# Mutating a nanobody against a Nocardia DUF4288 protein

The site on this DUF4288 domain-containing protein from Nocardia poses a mixed chemical problem. A helix exposes a small hydrophobic patch amid glutamates and other polar residues, with a β-strand alongside. A binder has to cover the nonpolar surface while leaving the surrounding polar groups either water or a suitable partner.

Target sequence: MAKSPYIAITLFKFTSDAPDHVPLYREDTTLVYAESEEEARELAEVNFRSDEGSYKNEAGDSITVTPTAIIDVTASLTSDLSEGGDLYSRHFRDFEAYSKWETLLDD

Starting nanobody: EVQLVESGGGLVQPGGSLRLSCAASGGTSSSLNVGWFRQAPGKEREFVAAINWNKGKTAYADSVKGRFTISADNSKNTAYLQMNSLKPEDTAVYYCAKYDYYYLSDWGQGTLVTVSS

Co-folded model of the target and the binder:
Amino acid sequence: MAKSPYIAITLFKFTSDAPDHVPLYREDTTLVYAESEEEARELAEVNFRSDEGSYKNEAGDSITVTPTAIIDVTASLTSDLSEGGDLYSRHFRDFEAYSKWETLLDD
Amino acid sequence: EVQLVESGGGLVQPGGSLRLSCAASGGTSSSLNVGWFRQAPGKEREFVAAINWNKGKTAYADSVKGRFTISADNSKNTAYLQMNSLKPEDTAVYYCAKYDYYYLSDWGQGTLVTVSS
């Protein structure tokens, strides 16, 4: 079968041995190509686990990257990406919770 | 256009070791990036291990960490999966696939590993 575009959303936790450490979280949205959702999930798992590790930042702190969750893997809403289009949509009802989280919202 | 062939499977007792090979042919000219997957009868195929030479990274499923080691010899276009401390739960057909962060391709035909007394 031909490969189709899928969106994988993954969450990572960054922790440090620095004295004033506060955990940082990163949510990634990744375009992958697969013949099925099952294959897309397999690929998402490889990528998710491949980002586990540790490194030193510029200050010399040891940073540990912990794969935390695969949030979603689903077909892209637009299958032909050459002309643009919607990729991913998620519905929710609690705007107040959203407003507290989304710092780019101008209220 | 790339063909991957797995080998090295067989029957082994619990606690034993096997080394699987994934040999690439046909058009490969760069570092070999592959993932290993396995499928037991009646179960979904699951991730085992992957190697990405471009990023200098290896990855393992939690169920095999500390027991399995993935490596590659780019001069031979071959990746290896060293499997130690094998358990009956490791019984499966093992597949390799060429791995890119954005897709999997060129799946091999599989090699059977049976861990049984």

All structures and effects on binding here are computed, and none has been tested experimentally. Residues are numbered sequentially along each chain, without an antibody numbering scheme.

In the starting model, the nanobody's framework residues Phe37 and Phe47 lie against the target helix around Val46. Its Arg45, Asp62 and Lys65 form salt bridges with target Glu42, Arg49 and Glu52, respectively, while CDR3 reaches from the helix to target Tyr33 and Lys3. Each design is built on, and compared with, the best so far, which I call the reference.

## Y103K

For Y103K, predicted binding to the target is lower. In the reference, CDR3 Tyr103 rests against target Lys3 and Tyr33, but the mutant cannot be placed reliably. Repulsion between the new lysine and target Lys3 is a plausible cause. The starting design remains the reference.

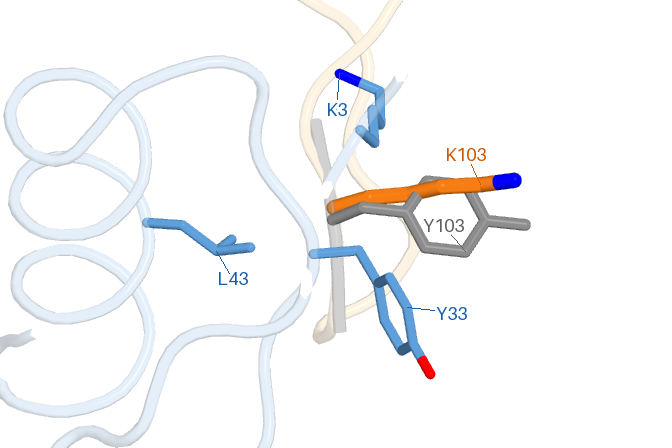
Y103K is shown with the old side chain in gray, the new one in orange, and target Lys3, Tyr33 and Leu43 in blue. Each close-up shows one of several predicted models, with close polar atoms joined by dashes; the description keeps to bonds found in a majority of the models.

## Y101P and Y102S

Together, Y101P and Y102S appear to improve binding in the model. These CDR3 positions keep their backbone hydrogen bonds, 101 to target Asn47 and 102 to the main chain of target Tyr33, although binder Tyr101's packing against Asn47 disappears. Proline may stiffen the loop in a useful shape, or the smaller residues may relieve crowding, but neither mutation can be credited alone. Both enter the reference.

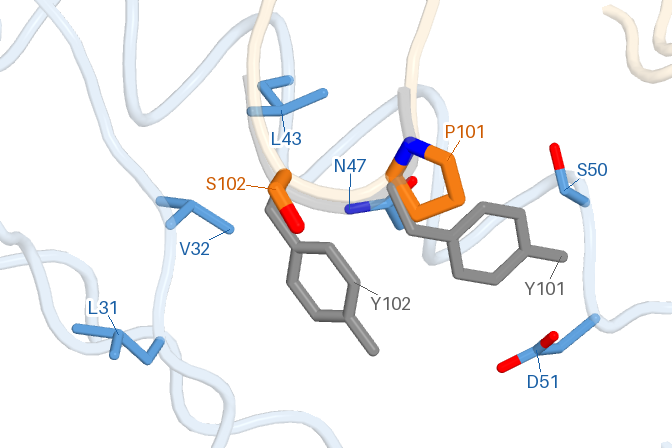
Y101P and Y102S are shown with target Leu31, Val32, Leu43, Asn47, Ser50 and Asp51.

## L104I

With L104I, predicted binding improves. Like the leucine, binder Ile104 touches target Leu43 and makes a backbone hydrogen bond to target Lys3, but it also reaches target Glu39. Framework Trp107 now hydrogen-bonds to that glutamate and leans on target Glu42.

Binder Glu44 also loses its close approach to the like-charged target Glu38, while binder Tyr99 gives up a hydrogen bond to target Asn47. I suspect the β-branched side chain seats this end of the interface better. The mutation is carried forward.

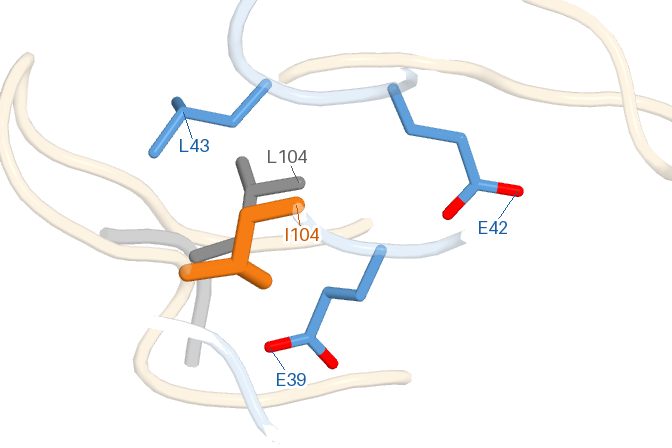
L104I is shown with target Glu39, Glu42 and Leu43.

## N52W

In silico, the N52W variant's affinity declines relative to the reference. CDR2 Asn52 has no persistent target contact at this stage, whereas tryptophan meets target Ser50, and the backbone of binder Tyr60 gains a hydrogen bond to target Arg49. However, binder Trp107 loses its hydrogen bond to target Glu39, so the local gain may come at a cost elsewhere. The reference keeps Asn52.

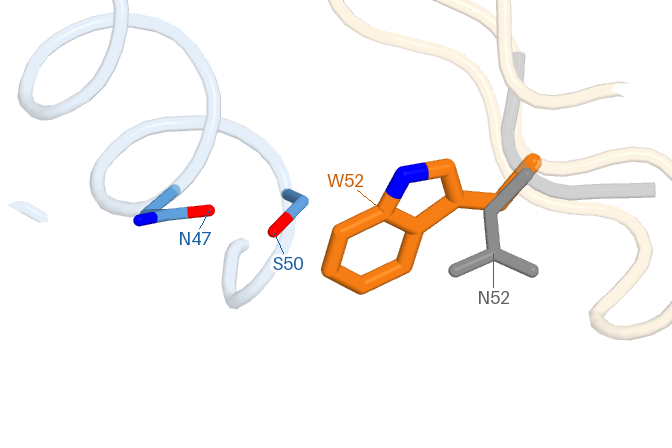
N52W is shown with target Asn47 and Ser50.

## Y103S

If Y103S is made, binding is expected to be comparable. Serine still contacts target Lys3 and Tyr33, as the tyrosine does, which suggests that a large aromatic ring is dispensable here. With no clear gain, the reference keeps Tyr103.

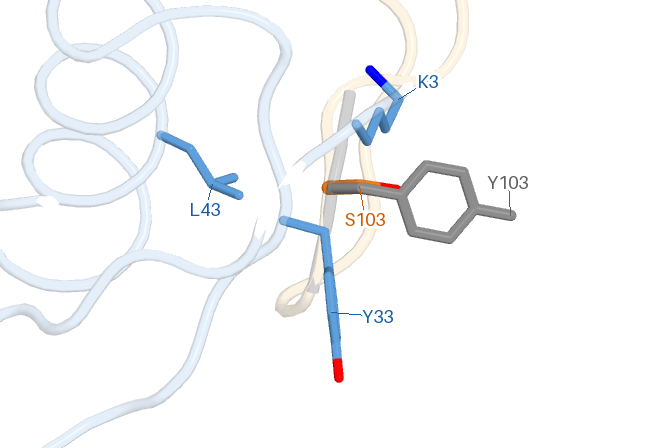
Y103S is shown with target Lys3, Tyr33 and Leu43.

## Y103D and I104Y

The Y103D and I104Y substitutions sharply reduce predicted affinity. In the reference, these positions cover target Lys3, Tyr33, Glu39 and Leu43; the mutant has no trustworthy bound arrangement. Aspartate may be costly to desolvate, and tyrosine may be too large for the isoleucine's place, but their effects cannot be separated. Neither is kept.

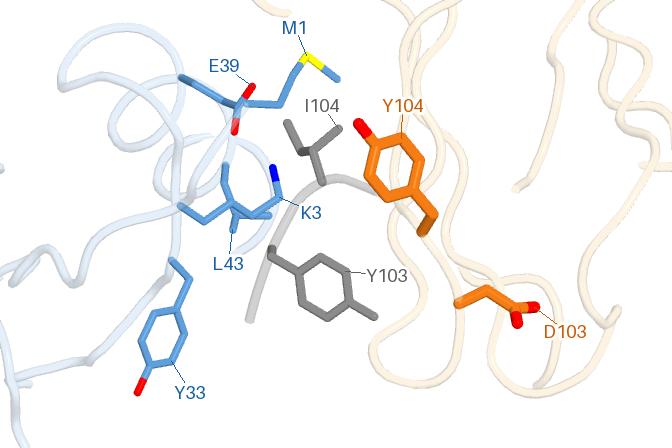
The Y103D and I104Y variant is laid onto the earlier design's pose, with target Met1, Lys3, Tyr33, Glu39 and Leu43.

## Y99F

For Y99F, computed binding is higher. Either ring at this CDR3 position sits on target Leu43 and Val46, the hydrophobic patch. The tyrosine no longer hydrogen-bonds to target Asn47 in the reference, so removing its hydroxyl may spare the cost of burying an unpaired polar group. CDR2 also engages more closely: binder Asn52 hydrogen-bonds to target Ser50, and both Asn52 and binder Lys55 press against that serine. This design becomes the reference.

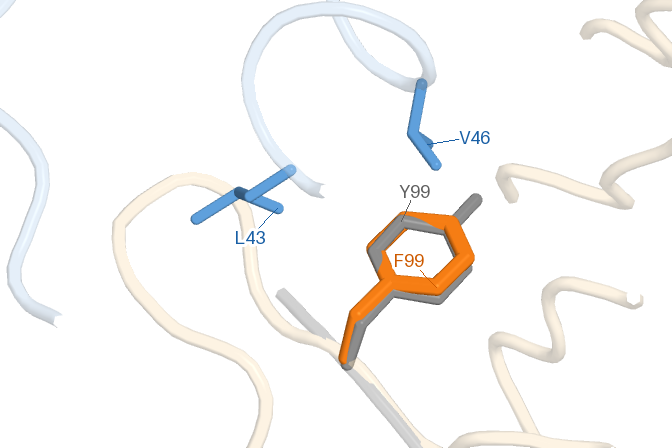
Y99F is shown with target Leu43 and Val46.

## F99D

F99D appears to impair modeled binding severely. The phenyl ring covering target Leu43 and Val46 is gone, and no convincing complex emerges. A short carboxylate is probably a poor partner for those aliphatic side chains, especially with target Glu42 nearby. Binder Phe99 stays.

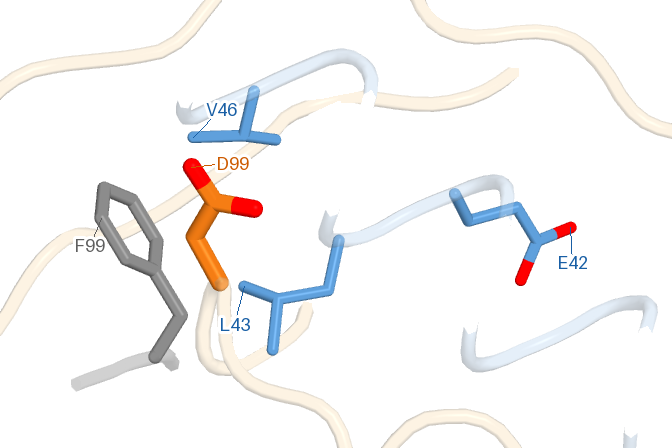
The F99D variant is laid onto the earlier design's pose, with target Glu42, Leu43 and Val46.

## S102A

With S102A, predicted binding is essentially unaffected. Alanine preserves the main-chain hydrogen bond with target Tyr33, just as serine and the original tyrosine do. This position seems to work through its backbone, with little help from the hydroxyl. The reference keeps Ser102.

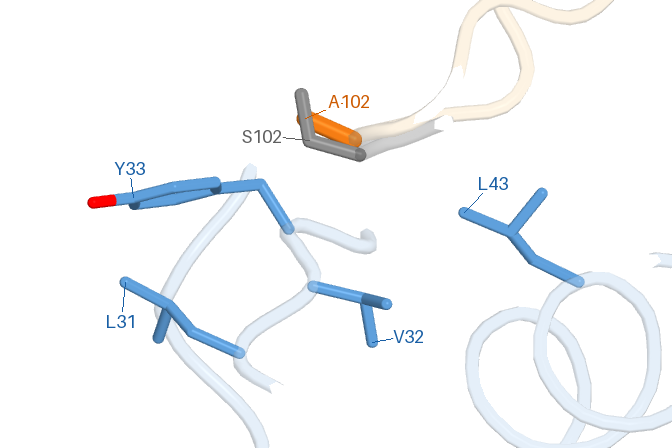
S102A is shown with target Leu31, Val32, Tyr33 and Leu43.

## V34I

The V34I variant's computed affinity is on par with the reference. Neither residue at this CDR1 position makes lasting contact with the target, so the extra carbon presumably has little to offer the interface. The mutation is not adopted.

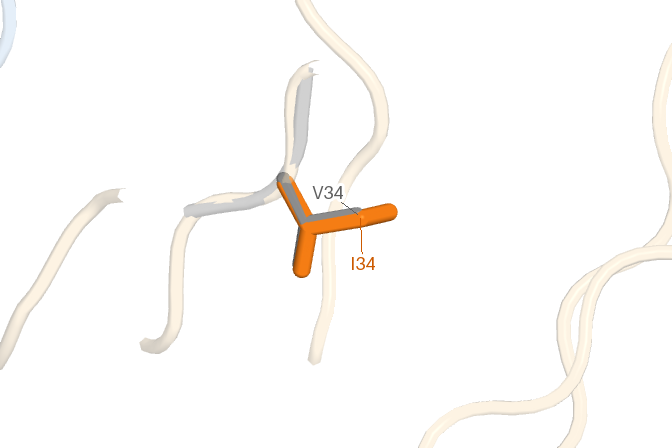
V34I is shown with no target residue close enough to be drawn.

## N52W and D100N

If N52W and D100N are made together, binding is predicted to be comparable. Binder Trp52 trades the asparagine's hydrogen bond to target Ser50 for broader contact across target Val46, Arg49 and Ser50. In CDR3, Asp100 only grazes target Leu43, and Asn100 grazes both it and target Asn47.

Binder Lys55 loses its contacts with target Ser50 and Asp51, including a salt bridge to the latter, while binder Arg45 and Lys57 gain packing against target Glu42 and Ser50, respectively. Gains and losses may cancel. Because the reference has changed since N52W was tried alone, we cannot say that D100N rescues it. Neither is kept.

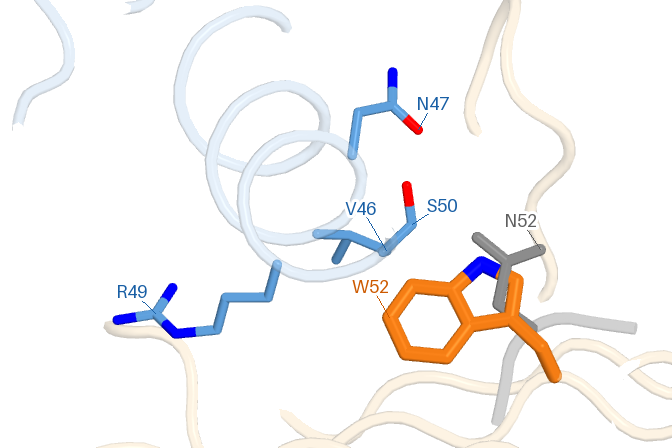
N52W is shown with target Val46, Asn47, Arg49 and Ser50.

## K57H

The K57H substitution reduces predicted affinity. CDR2 Lys57 hydrogen-bonds to the backbone of target Glu52. Histidine does too, and it adds packing and a hydrogen bond to the backbone at target Ser50, so the contacts do not explain the decline. Losing positive charge near target Asp51 and Glu52 is one possibility. The reference keeps Lys57.

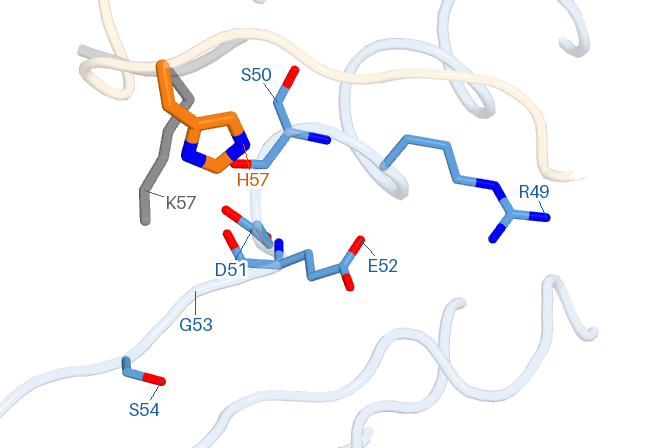
K57H is shown with the target stretch from Arg49 to Ser54.

## Y103H

For Y103H, predicted binding is much lower. Histidine fails to maintain the tyrosine's contacts with target Lys3 and Tyr33. Binder Pro101 also loses its backbone hydrogen bond to target Asn47, and binder Lys55 its packing against target Asp51, suggesting a wider shift. Since serine is tolerated, smaller size or polarity alone cannot be the reason. Binder Tyr103 stays.

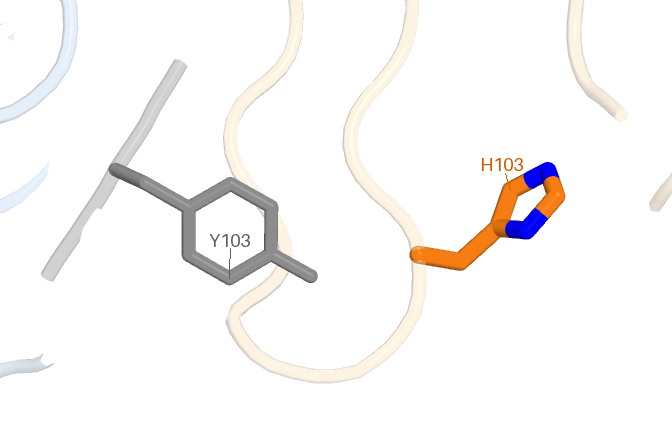
Y103H is shown with the old binder laid onto the new pose and no target residue close enough to be drawn.

## A59Q

A59Q appears to impair binding greatly in the model. CDR2 Ala59 lies against target Arg49, and with glutamine the nanobody finds no dependable placement. Binder Phe47 and Asp62 also engage that arginine, so there may be little room for more than a methyl group. The alanine is retained.

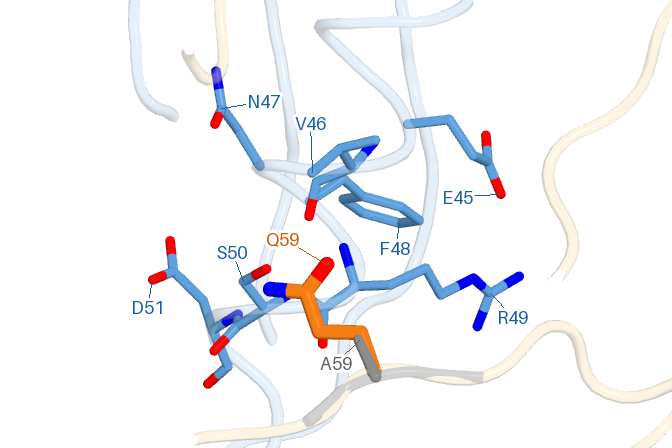
The A59Q variant is laid onto the earlier design's pose, with the target stretch from Glu45 to Asp51.

## N52L

With N52L, predicted binding suffers. Leucine is close to asparagine in shape and still touches target Ser50, but its side chain cannot hydrogen-bond. Binder Lys55 loses packing against target Ser50 and Asp51, although binder Lys57 gains a hydrogen bond to the Ser50 backbone. The amide may help position CDR2 at this polar end of the helix, and it stays in the reference.

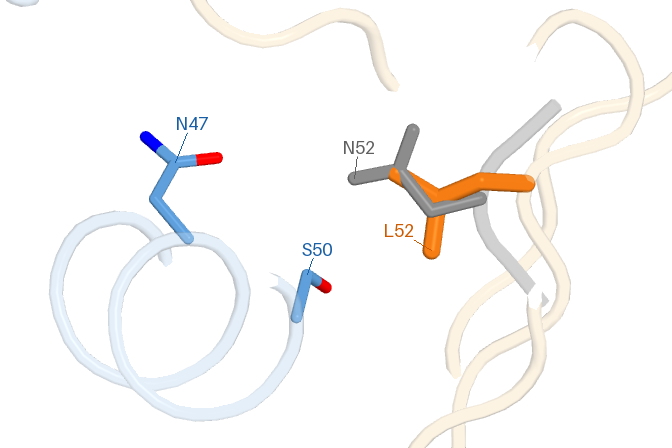
N52L is shown with target Asn47 and Ser50.

## K55R and K57L

In silico, affinity falls steeply with K55R and K57L. Binder Arg55 keeps the positive charge but loses the salt bridge to target Asp51 and has no stable partner. Binder Leu57 gives up the hydrogen bond to the target Glu52 backbone and merely brushes target Ser50. Binder Asn52 also lets go of Ser50, and binder Ile104 of target Glu39. The CDR2 polar network seems to unravel, though either mutation could be responsible. Both are discarded.

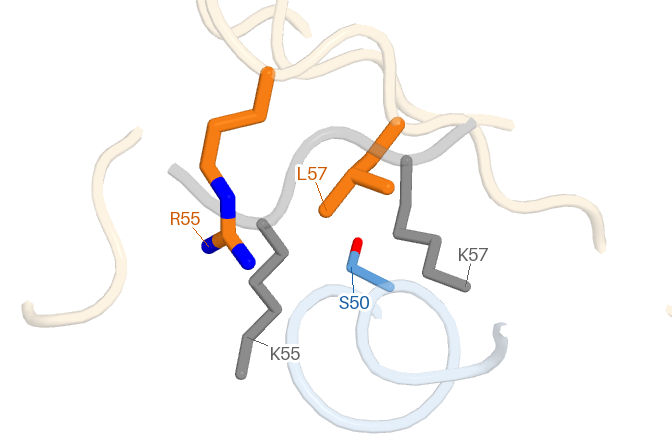
K55R and K57L are shown near target Ser50, with the old binder laid onto the new pose.

## D100I and P101W

If D100I and P101W are made, binding is expected to be far poorer. Locally, little changes: binder residue 100 still skims target Leu43, and 101 keeps its backbone hydrogen bond to target Asn47. Farther away, binder Phe37 leaves target Val46 as binder Ala50 meets it, and binder Asn52 disengages from target Ser50. Added bulk or the loss of proline's constraint may tilt the nanobody. Neither mutation is adopted.

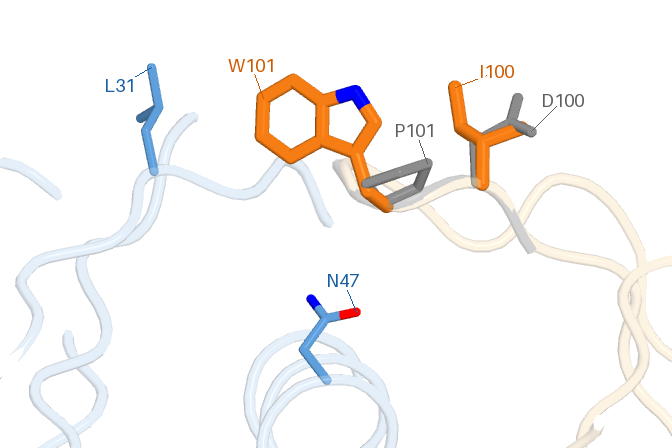
D100I and P101W are shown with target Leu31 and Asn47.

## Y103F

The Y103F substitution is about neutral for predicted affinity. Phenylalanine preserves the contacts with target Lys3 and Tyr33, so the tyrosine hydroxyl seems unnecessary. Binder Lys55 loses packing against target Asp51 at no evident cost. The reference is unchanged.

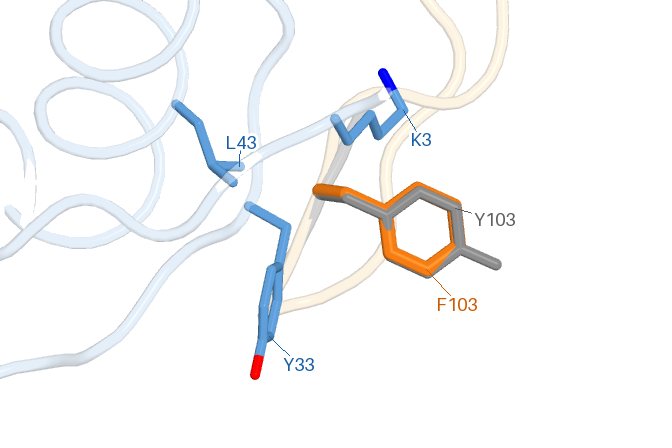
Y103F is shown with target Lys3, Tyr33 and Leu43.

## The resulting design

The best design overall carries Y99F, Y101P, Y102S and L104I, all in CDR3. It is predicted to bind far better than the start, with moderate confidence in the modeled interface.

Final sequence: EVQLVESGGGLVQPGGSLRLSCAASGGTSSSLNVGWFRQAPGKEREFVAAINWNKGKTAYADSVKGRFTISADNSKNTAYLQMNSLKPEDTAVYYCAKFDPSYISDWGQGTLVTVSS

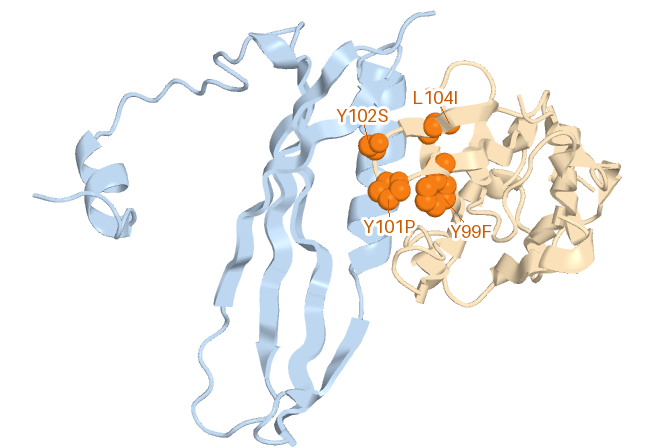
The whole final complex is shown with the target in pale blue, the binder in pale orange, and side chains that differ from the start as orange spheres.

## What this target wants from a binder

The predictions favor nonpolar cover for target Leu43 and Val46, supplied by binder Phe99 and Ile104 alongside framework Phe37 and Phe47. Binder positions 101 and 102 hydrogen-bond through their backbones and do well as proline followed by serine or alanine. Position 103 accepts tyrosine, phenylalanine or serine.

Around that core, the models favor polar partners: binder Asn52 for target Ser50, and lysines at 55 and 57 for target Asp51 and the Glu52 backbone. A small alanine suits binder position 59. The framework salt bridges and binder Trp107 complete the interface, although no mutation tests them.

The predictions argue against aspartate at binder position 99, lysine or histidine at 103, glutamine at 59, histidine at 57, and leucine or tryptophan as lone changes at 52. They also disfavor the pairs Y103D with I104Y, K55R with K57L, and D100I with P101W. Extra local contact is a poor guide by itself, so each side chain should be judged by what happens across the whole interface.